Nanobody mutations against a cyanobacterial tyrosine recombinase domain

The target was a tyrosine recombinase domain-containing protein from Cyanobacteriota, possibly just one domain of it. Its site was an arginine-rich surface of helices and loops, including the N-terminal segment.

Target sequence: MSTNGQAKVLTHDEIARLFAAMGSPRDRALFGILLYGGLRVSEGISLRPGDIKGDVLVLPAKATKGKLATRQIDIHPRLAALLAAYDNGGAEYLFPGRHGRGRLARSSADWLLDQVLAYAGLDGLGISTHSFRRTALTNLSNAGVPLRVIQEISGHRSLASLQRYLEVSPEQKKKAIAALTY

Starting nanobody: QVQLVESGGGSVQAGGSLRLSCAASGSISSFYEMAWFRQAPGKGREGVAVITKSGTTFDAVKGRFTISQDNAKNTLYLQMNSLKPEDTAMYYCAAAKKGNGGLEEEDDGAADYWGQGTQVTVSS

Co-folded model of the target and the binder:
């Protein structure tokens, strides 16, 4: 369970068990987008099929200083496979609501994950729909991705919001020095 | 339905302090997350501080702001110290009935209730 009320960061084994427990291509595509794109849940449920442009996911951004900025995320090969397996039936939203109307409600996305967690035996651990985004950003940081790059992927407006990802392990420091080649 | 009303905004000199309050018309103990967001003119709304049902807090301004709540008074607070001109913004109170870490991750779509905001202006 989350010790401080935050969404839990998923382990490799938990990710594998969760996706194995998902009963439909829709669920795997939805949570796959959150995991491989680092999206907020509200962003994921608001996607339209036209937001997928080739191998790039394009997210509209809110106005900033009178300019609209879009956020683009390359589609990971494993996400591409999950999306290819999913047919939204021609609906307006990538993940339509009940009876094909509108978009999937936020509460429905939460409920879907709750069912998967119960089936996988992972309930009670603090895993929530935002665990996928938190896991994506944590894994990017652990892989040594520069924070400025993580910010562009995540859509955070302030680097201060990313402070939890600034800690550096001894392994990361050693790997960084080894990259100095001339 | 819960209404949130912010107060305590105003004008202050750089280096000063303000305390914002967010009064709720119903019990705040049932919310999984409560948060303060802010929006400067021409900018997107950004998260400032979050408090969860367990009392865990997070802030985005390097310890200058402290979020707290008083469940008996159904009030959320933001103590703002060492204010800078860049803190000038409209400040909003937000609450989420179901906890999924959304407000902590700056997912303002996770909020079920919003206040109308209180203006904070910090002059140099």
């Amino acid at each position: 369970m989350s010790t401080n009320g935050q969404a839990k960061v998923l382990t490799h084994d938990e990710i594998a068990r969760l996706f194995a427990a998902m009963g439909s291509p829709r669920d795997r595509a939805l949570f796959g987008i959150l995991l491989y794109g680092g999206l907020r849940v509200s962003e994921g449920i608001s996607l339209r099929p036209g937001d997928i442009k080739g191998d790039v996911l394009v997210l509209p951004a809110k106005a900033t200083k009178g300019k609209l900025a879009t956020r683009q995320i390359d589609i990971h090969p494993r996400l591409a496979a999950l999306l290819a397996a999913y047919d939204n039936g021609g609906a307006e939203y990538l993940f339509p609501g009940r009876h094909g109307r509108g978009r999937l409600a936020r509460s429905s996305a939460d409920w879907l994950l709750d069912q998967v967690l119960a089936y996988a035996g992972l309930d009670g651990l603090g895993i929530s729909t935002h665990s996928f985004r938190r896991t994506a950003l944590t894994n990017l940081s652990n892989a040594g991705v520069p924070l400025r790059v993580i910010q562009e992927i995540s859509g955070h407006r302030s680097l201060a919001s990313l402070q939890r990802y600034l800690e550096v392990s001894p392994e990361q420091k050693k790997k960084a020095i080894a990259a100095l080649t001339y | 339905q819960v209404q949130l009303v912010e107060s305590g905004g105003g004008s202050v000199q750089a280096g000063g302090s303000l305390r914002l309050s967010c009064a709720a018309s119903g019990s705040i103990s049932s919310f999984y997350e409560m948060a303060w967001f802010r929006q400067a003119p021409g900018k997107g709304r950004e998260g400032v501080a979050v408090i969860t049902k367990s009392g865990t807090t997070f802030d985005a301004v390097k310890g200058r702001f402290t979020i707290s709540q008083d469940n008996a008074k159904n009030t959320l607070y933001l103590q703002m110290n060492s204010l800078k001109p860049e803190d000038t913004a409209m400040y909003y109170c937000a609450a989420a009935k179901k906890g999924n870490g959304g407000l902590e991750e700056e997912d303002d779509g996770a909020a079920d209730y919003w206040g109308q905001g209180t203006q904070v202006t910090v002059s140099s």

Residues are numbered sequentially along each chain, not by an antibody scheme. The nanobody initially bound mainly through its CDR3 loop, where Glu104, Glu105 and Glu106 formed salt bridges with target arginines. Every structure and outcome here came from computer prediction, and none was measured in a laboratory. Each candidate was compared with the parent, the best design up to that point.

1. Changing asparagine 100 to glutamate in CDR3 was expected to reduce affinity. Asn100 had hydrogen-bonded to the target's Arg106 and Asp110, and through its backbone to Ser128 and His130. The candidate could not be placed reliably, perhaps because an acid was repelled by the target's Asp110.

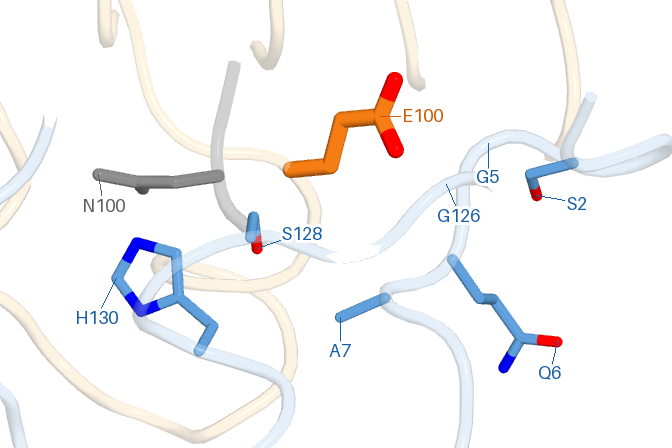
Asparagine 100 to glutamate near target Gln6, Ser128 and His130, with old side chains gray, new ones orange and target residues blue. Here and below, any dashes link polar atoms that lie close in one sampled model; the text goes by what most predictions agree on, which may be fewer bonds.

2. Mutating glycine 102 to histidine, also in CDR3, gave a predicted loss. Gly102 had only grazed the target's His130, and no dependable binding mode emerged with histidine. The loop may have lacked room for a ring.

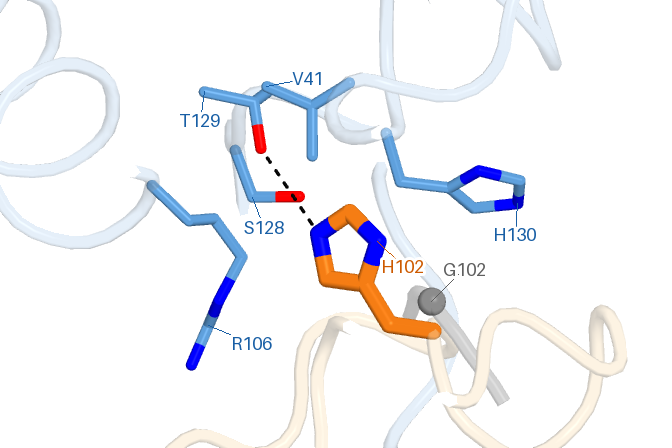
Glycine 102 to histidine near target Ser128, Thr129 and His130.

3. With glycine 99 to asparagine, the candidate was expected to be a stronger binder, and it became the parent. This CDR3 position went from no consistent contact to brushing the target's Gly5 and Ser128, while the nanobody's Lys98 lost its salt bridge to target Asp114. These contacts did not explain the gain.

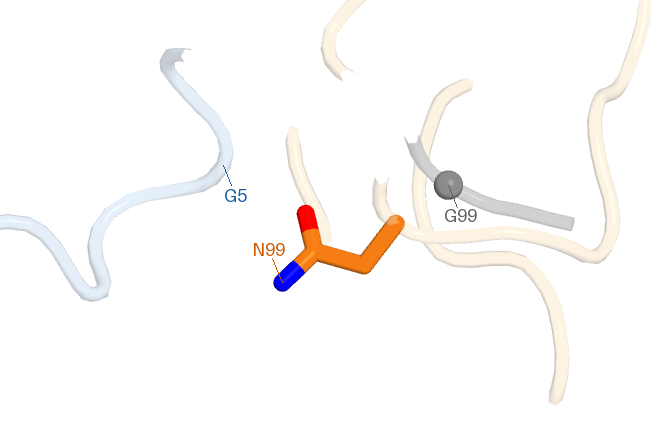
Glycine 99 to asparagine beside target Gly5.

4. Two CDR3 mutations, lysine 98 to threonine and glutamate 106 to aspartate, were together expected to enhance affinity and were carried forward. Position 98 remained peripheral. The shorter Asp106 kept the salt bridge to target Arg40, added a backbone hydrogen bond there, and traded a bond to target Ser161 for packing on His156. The nanobody shifted, gaining hydrogen bonds from Glu46 to target Ser158 and from Gly101 to target Gln6, but losing salt bridges to target Arg133 and Arg134. Neither mutation could be credited alone.

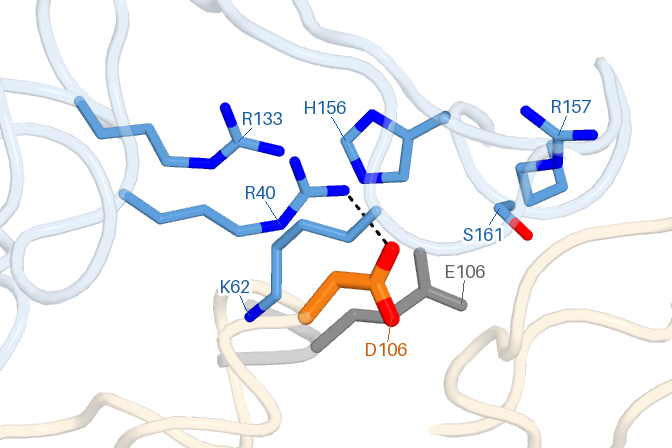
Glutamate 106 to aspartate near target Arg40, His156 and Ser161.

5. A large predicted loss followed the mutation of aspartate 108 to isoleucine. This CDR3 residue had made no lasting contact, yet the candidate had no convincing fit. Contacts offered no explanation, though the aspartate may have supported the loop's shape or overall negative charge.

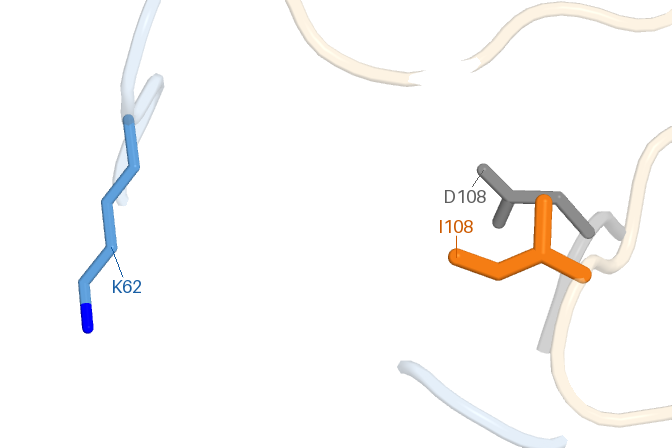
Aspartate 108 to isoleucine beside target Lys62.

6. Changing glycine 109 to glutamine was expected to reduce affinity sharply. The backbone of this CDR3 glycine had hydrogen-bonded to the target's Arg106, and with glutamine the complex became uncertain. Glycine can adopt backbone angles that strain other residues, which may have mattered here.

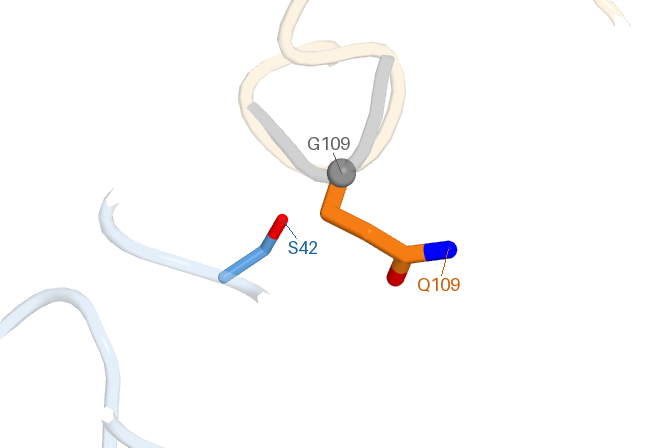
Glycine 109 to glutamine beside target Ser42.

7. The candidate combining aspartate 106 to glutamate with aspartate 107 to arginine was expected to be a much weaker binder. Asp107 had packed against the target's Arg40 and His130 and hydrogen-bonded to Ser42 and the Val41 backbone, among other partners. No reliable complex remained. Since glutamate had served at 106 earlier, the likelier cause was the long, positive arginine beside target Arg40, although it was not tested alone.

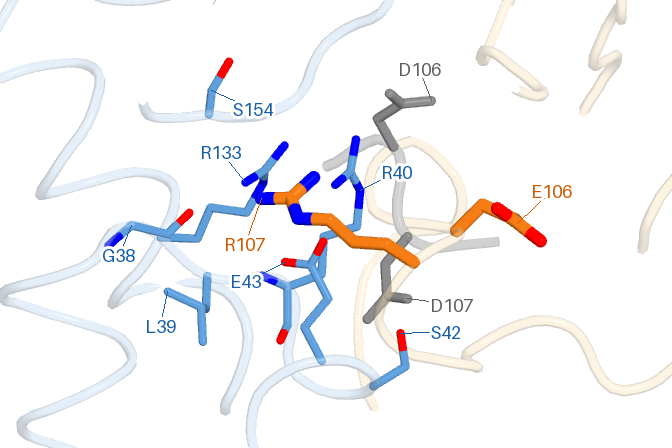
Aspartate 106 to glutamate and aspartate 107 to arginine, overlaid on the parent's pose near target Arg40, Ser42 and Arg133.

8. Mutating glycine 109 to glutamate produced a large predicted loss. Glu109 kept the backbone bond to target Arg106 and packed on target Ser42, while the nanobody's Glu104 regained its salt bridge to Arg134. However, the nanobody's Asn99 and Gly101 lost contact with target Gln6. As with glutamine, a side chain here may have distorted the loop.

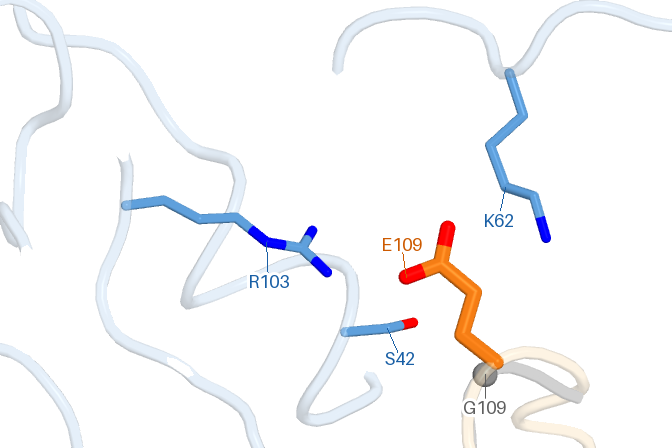
Glycine 109 to glutamate near target Ser42, Lys62 and Arg103.

9. Pairing asparagine 100 to serine with aspartate 106 to tyrosine was expected to reduce affinity greatly. The candidate's placement was unreliable. Serine may have been too short to reach the target's Asp110, and tyrosine lacked the charge to pair with its Arg40, so either could have been responsible.

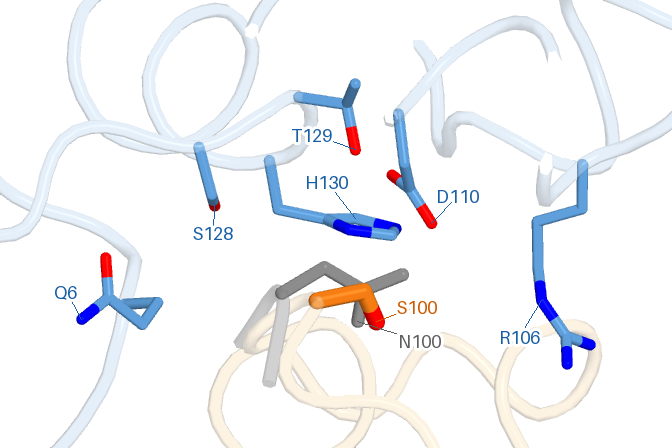
Asparagine 100 to serine, overlaid on the parent's pose near target Arg106, Asp110 and His130.

10. Phenylalanine 58 to glycine in CDR2, together with glycine 109 to asparagine, brought a large predicted loss. Phe58 had only lightly touched the target's Arg164, whereas Gly109 had bonded to its Arg106. No clear binding mode survived. This fitted a need for glycine at 109, but removing the ring could also have contributed.

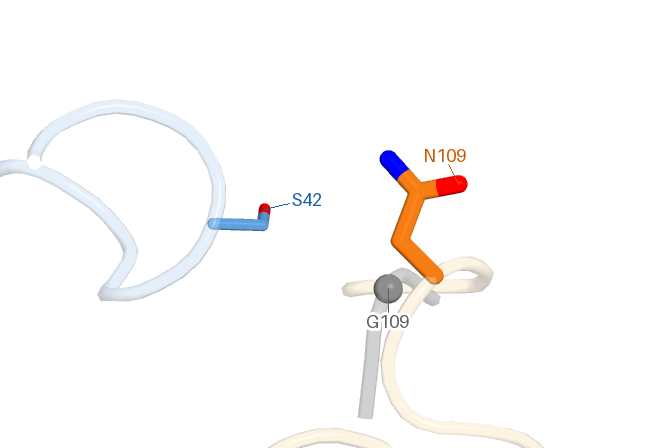
Glycine 109 to asparagine beside target Ser42.

11. Changing glutamate 104 to tyrosine in CDR3 was expected to enhance affinity, and this candidate became the parent. Tyr104 retained the backbone hydrogen bond to target Arg164 and added packing against that arginine and Gln6, both of which have flat groups suited to an aromatic ring. In CDR2, Thr52 and Ser54 gained contacts with the target's Gly5 and Asn4. These additions apparently outweighed losses elsewhere, including the bond from nanobody Glu46 to target Ser158.

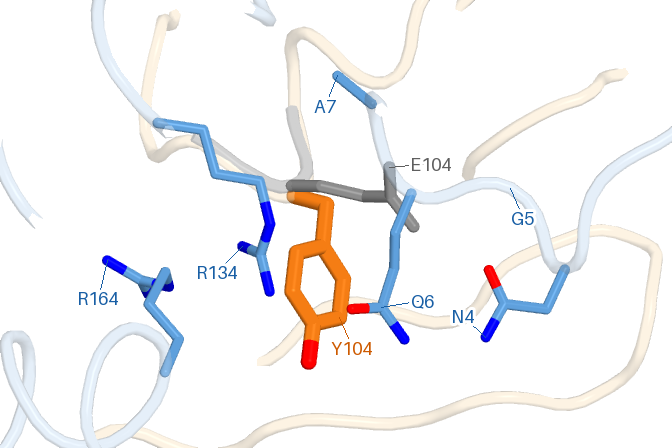
Glutamate 104 to tyrosine near target Gln6, Arg134 and Arg164.

12. With aspartate 106 to valine and aspartate 112 to serine, the candidate was expected to be a far weaker binder. These CDR3 acids had formed salt bridges with the target's Arg40 and Arg106, respectively. Neither replacement could do so, and the candidate found no settled position. The two effects could not be separated.

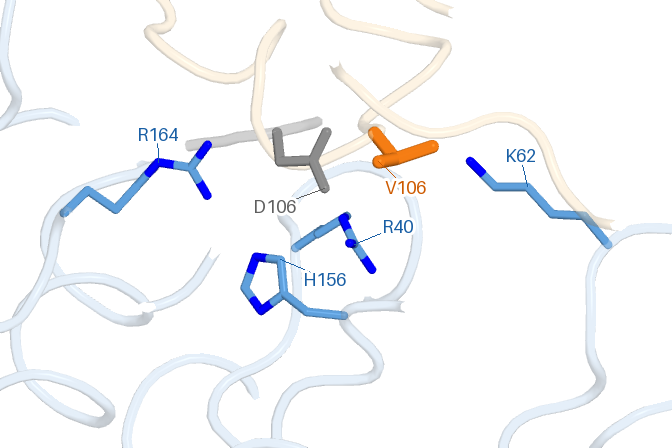
Aspartate 106 to valine, overlaid on the parent's pose near target Arg40, Lys62 and His156.

13. Mutating tyrosine 104 to phenylalanine resulted in a steep predicted loss. The ring that had packed on the target's Gln6 and Arg164 remained, yet the complex was no longer modelled with confidence. The hydroxyl had no identified hydrogen bond, so contacts left this unexplained. Since glutamate had also allowed a complex, some polarity may have been needed.

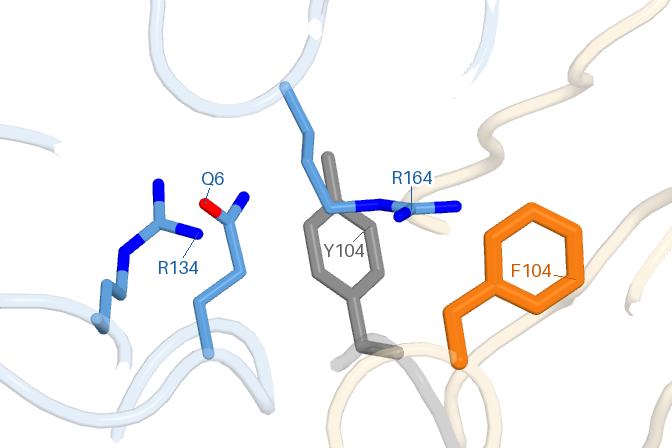
Tyrosine 104 to phenylalanine, overlaid on the parent's pose near target Gln6, Arg134 and Arg164.

14. Changing asparagine 100 to aspartate was expected to reduce affinity markedly. The binding mode shifted, and position 100 left the target's Asp110, Ser128 and His130 for Ser42 and Arg106. CDR2 also lost contacts with target Asn4 and Gly5. Aspartate matches asparagine in size but lacks its hydrogen-bond donor, so, as with glutamate, a mismatch with target Asp110 seemed likely.

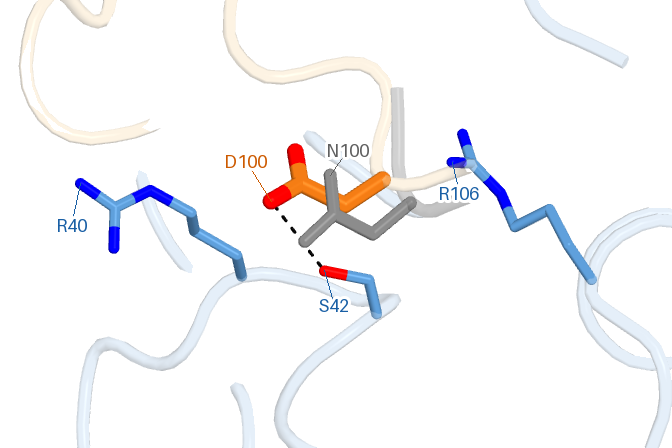
Asparagine 100 to aspartate near target Arg40, Ser42 and Arg106, with the parent overlaid on the new pose.

15. A large predicted loss came from combining phenylalanine 58 to arginine with aspartate 106 to tryptophan. In this parent, Phe58 lay against the target's Ser161, Gln163 and Arg164. The candidate had no credible fit. Arginine may have been repelled by target Arg164, while tryptophan removed the charge that paired with Arg40.

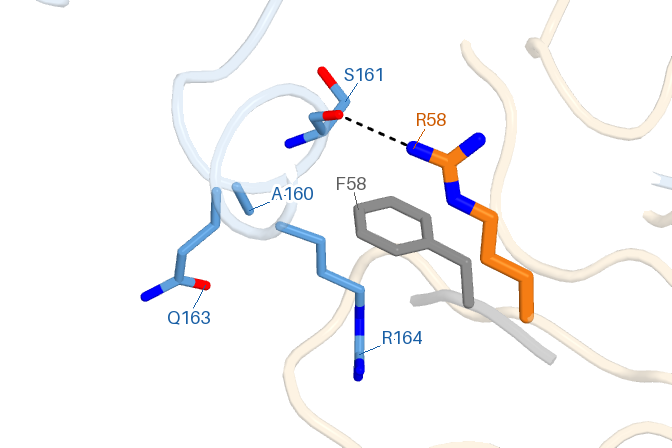
Phenylalanine 58 to arginine near target Ser161, Gln163 and Arg164.

16. Mutating phenylalanine 58 to glutamate was expected to give a much weaker binder. Glu58 still packed on the target's Arg164 but formed no salt bridge and lost Ser161 and Gln163. The nanobody's Thr52 and Ser54 also lost their bonds to target Asn4. The ring's broad surface seemed to matter more than complementary charge.

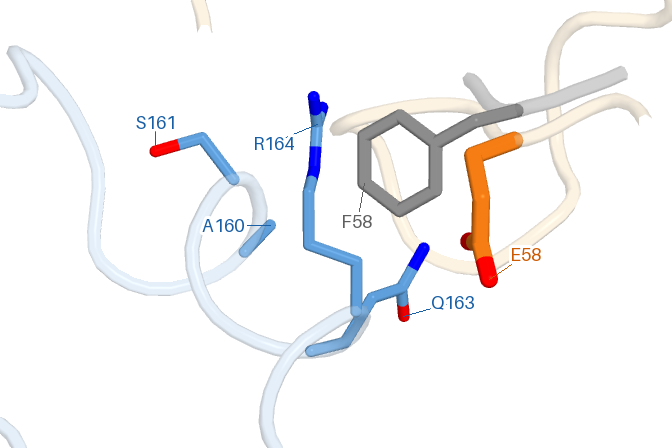
Phenylalanine 58 to glutamate near target Ala160, Ser161, Gln163 and Arg164.

The best design was candidate 11, which carried lysine 98 to threonine, glycine 99 to asparagine, glutamate 104 to tyrosine and glutamate 106 to aspartate. Its interface was confidently modelled, and it was expected to be a far stronger binder than the starting nanobody.

Final sequence: QVQLVESGGGSVQAGGSLRLSCAASGSISSFYEMAWFRQAPGKGREGVAVITKSGTTFDAVKGRFTISQDNAKNTLYLQMNSLKPEDTAMYYCAAAKTNNGGLYEDDDGAADYWGQGTQVTVSS

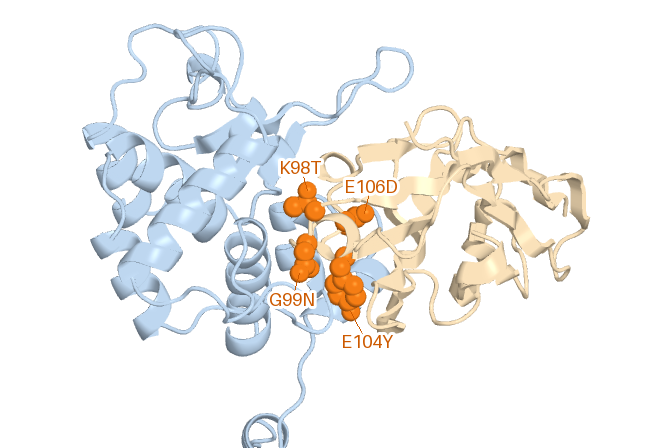
The whole final complex, with the target pale blue, the nanobody pale orange and mutated side chains as orange spheres.

For this target, the predictions favored an acidic CDR3. Its Glu105, Asp106 and Asp112 paired with target Arg134, Arg40 and Arg106, respectively, and its Asp107 bonded to target Val41 and Ser42, although none of these acids was mutated alone. The predictions also favored a neutral amide at nanobody position 100, facing target Asp110, and tyrosine at 104, against target Gln6 and Arg164. In CDR2, they favored phenylalanine at 58 on the helix bearing target Arg164, while small hydroxyl side chains at 52, 54 and 56 held the backbone of target Asn4.

The mutations to avoid, by these predictions, were acids at 100 or 58, phenylalanine at 104, histidine at 102, isoleucine at 108 and the side chains tried in place of Gly109. Removing the charge at 106 or reversing it at 107 also looked risky. Even on this arginine-rich surface, an acid was favored only in particular places.